Editing an antibody Fv against a helix-turn-helix transcriptional regulator

The target is a helix-turn-helix transcriptional regulator from Eubacteriales: MNEFLLKFRKEKKLTQEEFSDLLGITLTYYSKIELGLRNPSYNFLNKFKSAFPNASIDDIFFRQYVHEMCS

The starting Fv, with its heavy chain (HC) and light chain (LC) each numbered sequentially: VH: QVQLQQSGAELVKPGASVKLSCKASGYTSTDLNIQWVKQRPGQGLEWIGEIEDDEGDANYNQKFKGKATLTVDTSSSTAYMQLSSLTSEDSAVYYCANFVFFILYWGQGTTLTVSS VL: DVVMTQTPLSLPVSLGDQASISCRSSQSLLGSNGNNYLHWYLQKPGQSPKLLIYKASNRYSGVPDRFSGSGSGTDFTLKISRVEAEDLGVYFCSQLLFFTPTFGGGTKLEIK

Every structure and outcome described here comes from prediction rather than measurement.

The first candidate changes LC Asn33 to Glu in CDR-L1. In comparison to the starting design, it shows a predicted gain in affinity. The asparagine only grazes target Ser56 and Asp58, whereas the longer, negatively charged glutamate forms a salt bridge with target Lys49, which may account for the gain. This candidate becomes the reference, the best design so far and the one on which the next edit is made.

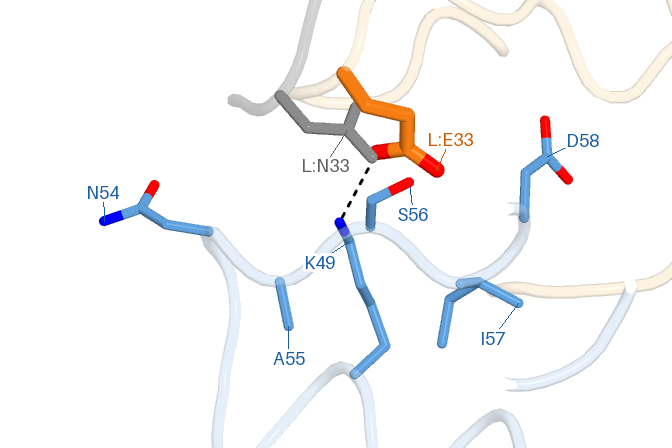
LC Asn33 to Glu, with the old side chain in gray, the new one in orange, and target residues including Lys49, Ser56 and Asp58 in blue. In every panel, a dashed line is a polar contact in that particular model; only those that persist from model to model count as bonds in the text.

Against the reference, the HC Asp53 to Trp variant in CDR-H2 wins on predicted affinity. The aspartate's salt bridge with target Arg38 is lost, as is that of HC Glu52, and the tryptophan hardly meets the arginine. However, HC Asn33 gains hydrogen bonds to target Arg38 and the backbone of target Asn39, so the benefit may come from rearranged neighbors more than from the ring itself. The edit is kept.

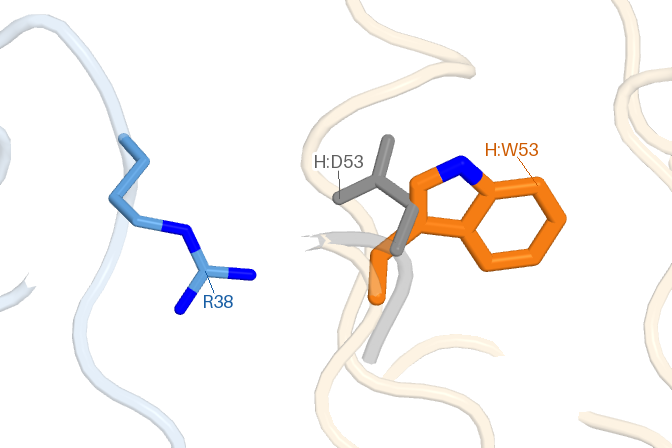
HC Asp53 to Trp beside target Arg38.

Relative to the reference, HC Leu32 to Glu in CDR-H1 makes the predicted interaction weaker. Both residues hydrogen bond to target Arg38 through their backbone, and elsewhere LC Glu33 loses a close approach to the like-charged target Asp58. Neither observation explains the loss. Leucine stays.

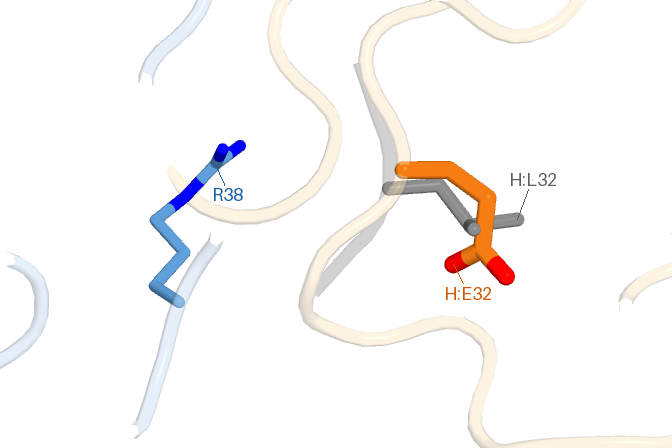
HC Leu32 to Glu beside target Arg38.

LC Leu96 to Phe in CDR-L3 yields a binder expected to grip the target about as firmly as the reference does. The phenylalanine rests against target Tyr42, which the leucine only brushes, but HC Asp54 loses its packing and salt bridge with target Arg38. These changes may offset each other, and the edit is not carried forward.

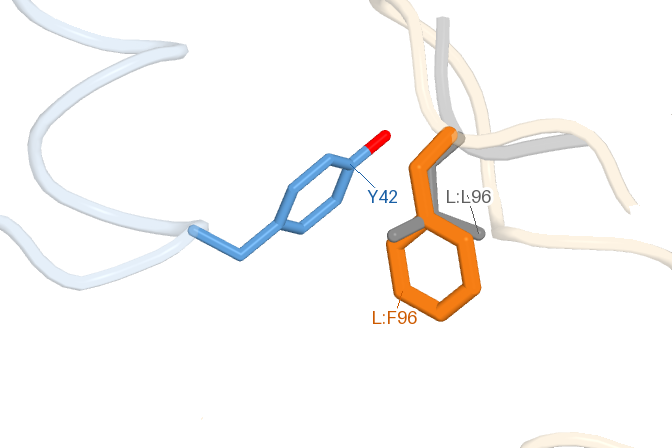
LC Leu96 to Phe beside target Tyr42.

In comparison to the reference, the binder carrying HC Phe101 to Met in CDR-H3 shows a loss of predicted affinity. The phenylalanine sits in a hydrophobic patch formed by target Pro40, Leu45, Phe61, Phe62 and Tyr65. Methionine keeps the aromatic partners but loses Pro40 and Leu45, suggesting that a slim, flexible chain fills this patch less well than a broad ring. Phenylalanine stays.

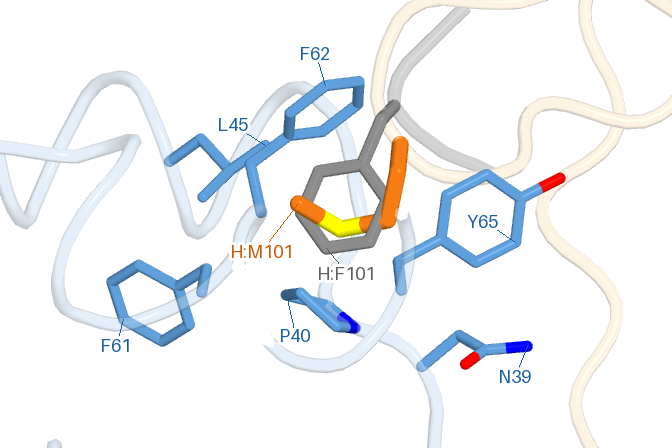
HC Phe101 to Met among target Pro40, Leu45, Phe61, Phe62 and Tyr65.

Against the reference, the HC Asn33 to Gln variant in CDR-H1 loses heavily on predicted affinity. The asparagine hydrogen bonds to target Arg38 and to the backbone of target Asn39 and Pro40. Glutamine bonds instead to the backbone of target Asn39 and Ser41, while HC Leu32 loses its backbone bond to target Arg38. The amide chemistry is the same, so the extra methylene probably spoils a close fit to this target loop. The edit is dropped.

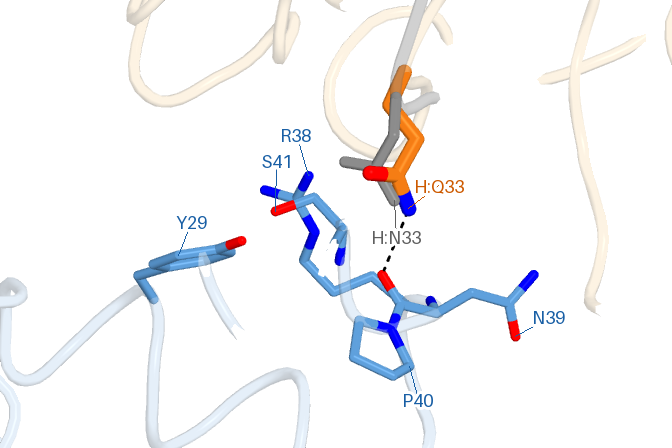
HC Asn33 to Gln with target Tyr29, Arg38, Asn39, Pro40 and Ser41.

Relative to the reference, HC Phe99 to Pro in CDR-H3 makes the modelled interaction much weaker. The phenylalanine lies against target Ser41, Tyr42 and Leu45, of which proline retains only Tyr42. Farther away, LC Tyr37 loses its hydrogen bond to target Asp58 and LC Lys55 its packing against target Phe62. The lost hydrophobic bulk is a likely cause, and proline may also constrain the loop. The reference is unchanged.

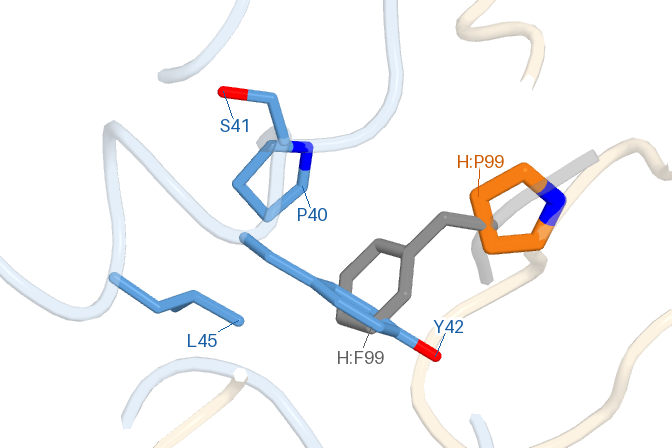
HC Phe99 to Pro with target Pro40, Ser41, Tyr42 and Leu45.

LC Glu33 to Tyr yields a binder predicted to grip the target far less firmly than the reference does. In the current reference, the glutamate lies against target Asp58 and hydrogen bonds to its backbone, despite their like charges. The tyrosine candidate cannot be placed reliably, so there are no new contacts to explain the loss. Glutamate stays.

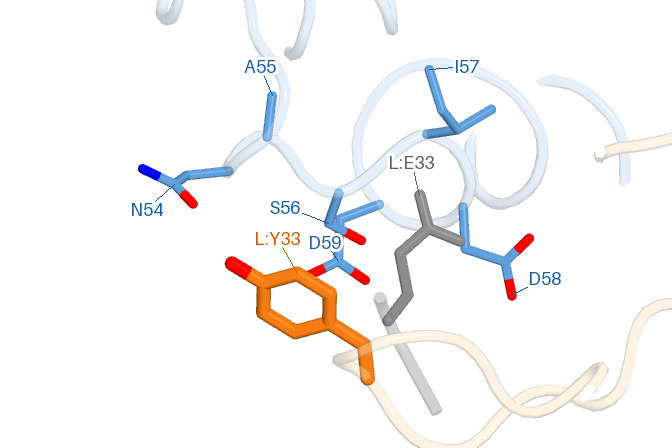
LC Glu33 to Tyr near the target stretch from Asn54 to Asp59.

In comparison to the reference, the binder carrying HC Phe99 to Asp shows a loss of computed affinity. The aspartate gives up the ring's packing against target Ser41, Tyr42 and Leu45 and hydrogen bonds to target Asn39 and Tyr65. The binder shifts on the target, and HC Phe102 loses its packing against target Phe62. The new polar contacts apparently do not replace the hydrophobic ones, and the edit is set aside.

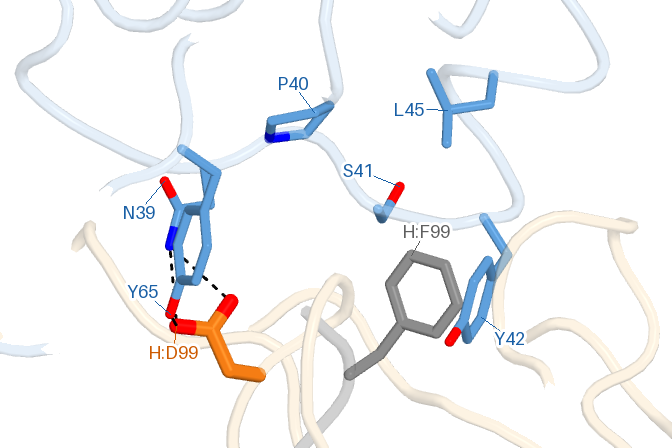
HC Phe99 to Asp with target Asn39, Ser41, Tyr42, Leu45 and Tyr65.

Against the reference, the HC Phe101 to Glu variant loses on predicted affinity by a wide margin. Of the hydrophobic patch that surrounds the ring, glutamate touches only target Phe62, and hydrogen bonds from HC Leu32 and Asn33 to target Arg38 disappear too. The loss is larger than with methionine, plausibly because a carboxylate is costly to strip of water in a nonpolar site. The edit is not kept.

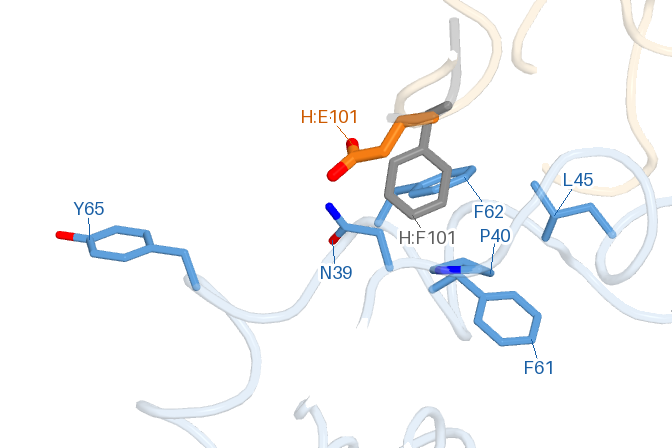
HC Phe101 to Glu among target Pro40, Leu45, Phe61, Phe62 and Tyr65.

Relative to the reference, LC Glu33 to Met makes the predicted interaction much weaker. Methionine leans on target Ser56 and lacks the glutamate's hydrogen bond to the backbone of target Asp58. Together with the asparagine and tyrosine results, this suggests that the position benefits from both the reach and the carboxylate of glutamate, which is retained.

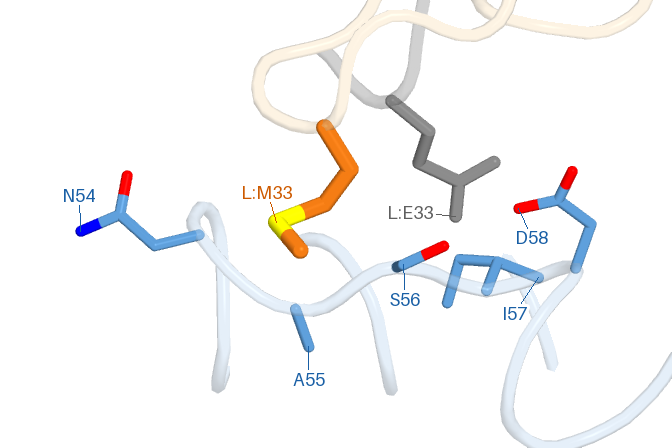
LC Glu33 to Met near the target stretch from Asn54 to Asp58.

LC Phe99 to Val in CDR-L3 yields a binder expected to grip the target more firmly than the reference does. The phenylalanine hydrogen bonds to target Tyr42 through its backbone, while valine makes only glancing contact with target Tyr42 and Asn46. No gained contact explains the improvement, although the ring, unlike that of HC Phe99, has no evident packing role to lose. This candidate becomes the reference.

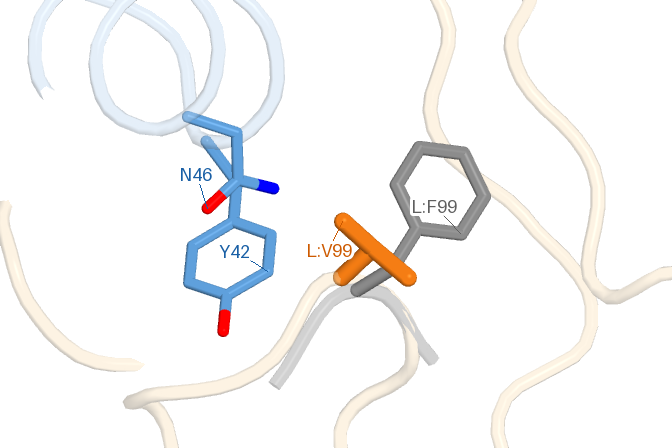
LC Phe99 to Val with target Tyr42 and Asn46.

In comparison to the reference, the binder carrying LC Asn35 to Ser in CDR-L1 shows essentially no change in predicted affinity. Both residues hydrogen bond to target Asp58, so a hydroxyl seems to serve about as well as an amide here. The reference keeps asparagine.

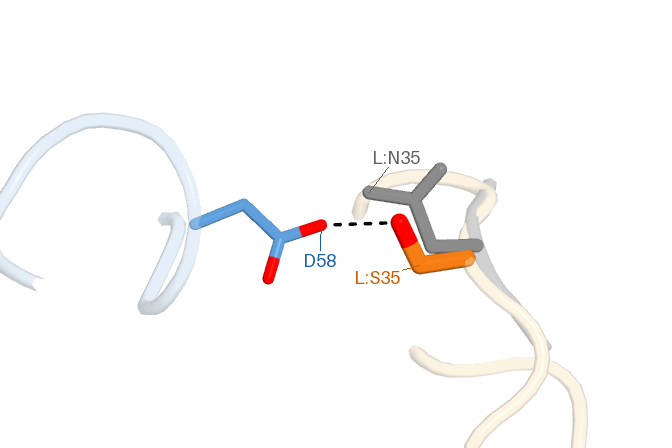
LC Asn35 to Ser beside target Asp58.

Against the reference, the HC Leu32 to Asp variant loses badly on computed affinity. The backbone hydrogen bond to target Arg38 gives way to a bond with target Asn39. HC Asp31 gains a salt bridge with target Arg38, but HC Asn33 loses its bonds to that arginine and to the backbone of target Asn39. Since glutamate also does worse here, the nonpolar leucine may help hold CDR-H1 in shape. It stays in place.

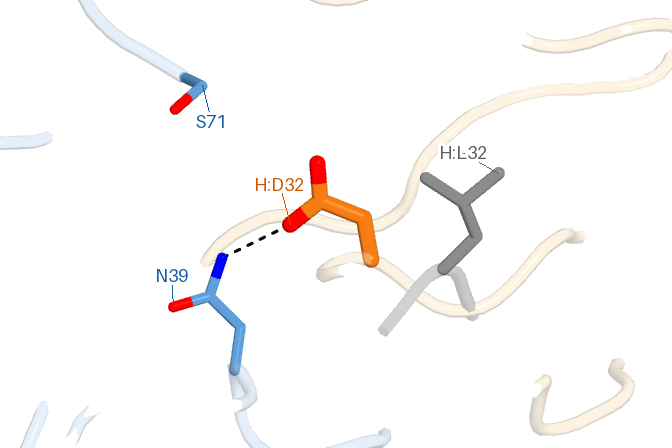
HC Leu32 to Asp with target Asn39 and Ser71.

Relative to the reference, LC Tyr37 to Ser in CDR-L1 makes the modelled interaction neither clearly stronger nor weaker. The tyrosine hydrogen bonds to target Asp58, whereas the short serine has no consistent contact with the target. That bond appears dispensable, perhaps because LC Asn35 and Lys55 also engage the same aspartate. The edit is not carried forward.

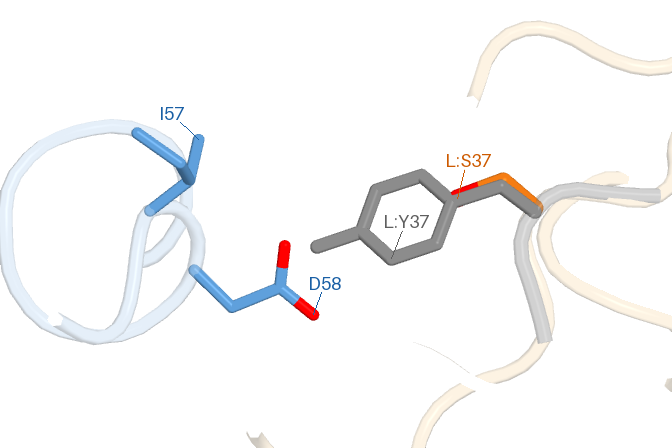
LC Tyr37 to Ser with target Ile57 and Asp58.

HC Asn33 to Gln, now made on the reference that includes LC Val99, yields a binder predicted to grip the target far less firmly. Glutamine keeps the bond to the backbone of target Asn39 but loses those to target Arg38 and Pro40, and HC Glu50 no longer packs against target Ser41 and Tyr42. A regained salt bridge between HC Glu52 and target Arg38 does not compensate. The repeated result supports a need for the shorter amide, and asparagine stays.

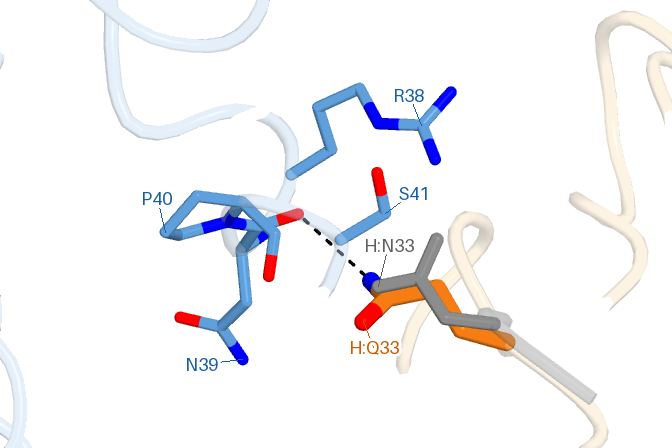
HC Asn33 to Gln with target Arg38, Asn39, Pro40 and Ser41.

In comparison to the reference, the binder carrying HC Glu50 to Tyr in CDR-H2 shows a large loss of predicted affinity. The glutamate hydrogen bonds to the backbone of target Tyr42 and Asn43 at the start of a helix, where exposed NH groups generally suit a carboxylate. The tyrosine candidate has no dependable modelled arrangement, so lost bonds and crowding by the ring are only possible explanations. The edit is dropped.

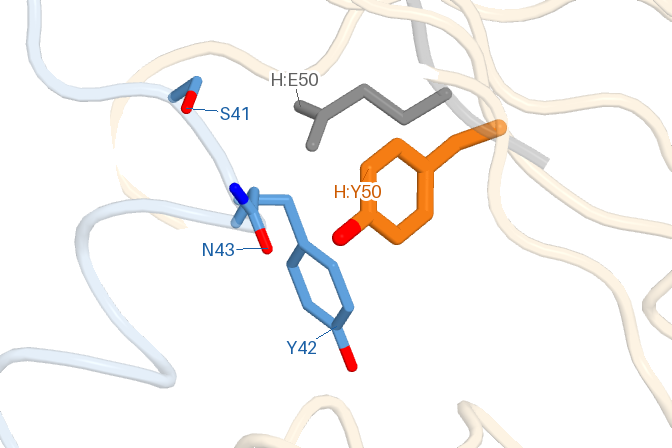
HC Glu50 to Tyr with target Ser41, Tyr42 and Asn43.

Against the reference, the LC Tyr54 to Trp variant in the framework roughly ties on predicted affinity. The tyrosine rests on target Phe62, and the larger indole extends this contact to target Val66, Met69 and Cys70, while HC Glu55 gains a hydrogen bond to target Thr26. The contacts do not show why these additions bring no clear benefit. Tyrosine stays.

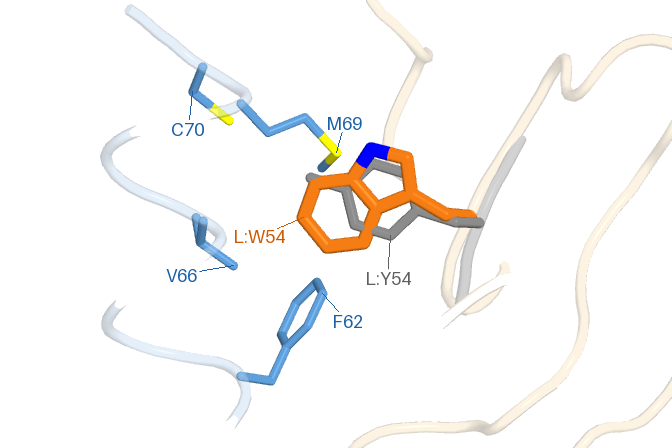
LC Tyr54 to Trp with target Phe62, Val66, Met69 and Cys70.

The best design overall carries LC Asn33 to Glu, HC Asp53 to Trp and LC Phe99 to Val. It is predicted to bind far better than the starting design, and its interface is modelled with confidence.

Its sequence is: VH: QVQLQQSGAELVKPGASVKLSCKASGYTSTDLNIQWVKQRPGQGLEWIGEIEWDEGDANYNQKFKGKATLTVDTSSSTAYMQLSSLTSEDSAVYYCANFVFFILYWGQGTTLTVSS VL: DVVMTQTPLSLPVSLGDQASISCRSSQSLLGSEGNNYLHWYLQKPGQSPKLLIYKASNRYSGVPDRFSGSGSGTDFTLKISRVEAEDLGVYFCSQLLFVTPTFGGGTKLEIK

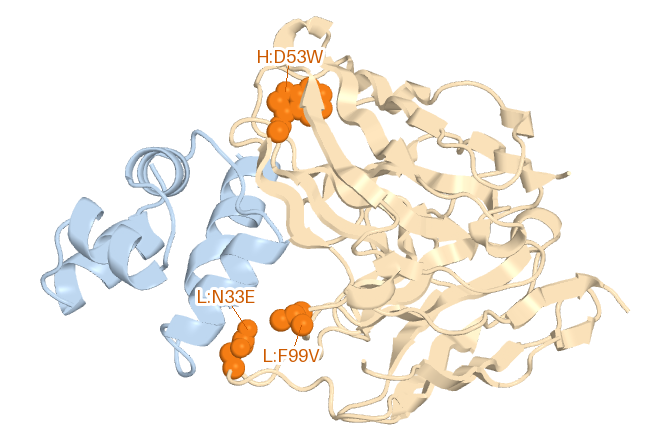
The whole final complex, with the target in pale blue, the binder in pale orange and the side chains that differ from the start as orange spheres.

The predictions favor a binder that covers the target's hydrophobic surface with aromatic rings from CDR-H3. HC Phe101 sits among target Pro40, Leu45, Phe61, Phe62 and Tyr65, and HC Phe99 against target Ser41, Tyr42 and Leu45. Beside these, they favor closely fitted polar groups: the short amide of HC Asn33 along target Arg38 to Ser41, with leucine next to it at HC position 32, and the carboxylate of HC Glu50 at the backbone of target Tyr42 and Asn43.

Around this core, the predictions prefer glutamate at LC position 33, although its modelled partners vary, and in the final design it lies against target Ser56 and near target Asp58. They also prefer HC Trp53 and LC Val99, whose benefits are probably indirect. There is more latitude at LC positions 35 and 37, which each tolerate serine, and at LC positions 54 and 96, where larger side chains add contact without a clear gain.

The changes to avoid, on these predictions, are acids at HC positions 32, 99 and 101, proline at HC position 99, methionine at HC position 101, a longer amide at HC position 33, tyrosine at HC position 50, and tyrosine or methionine at LC position 33.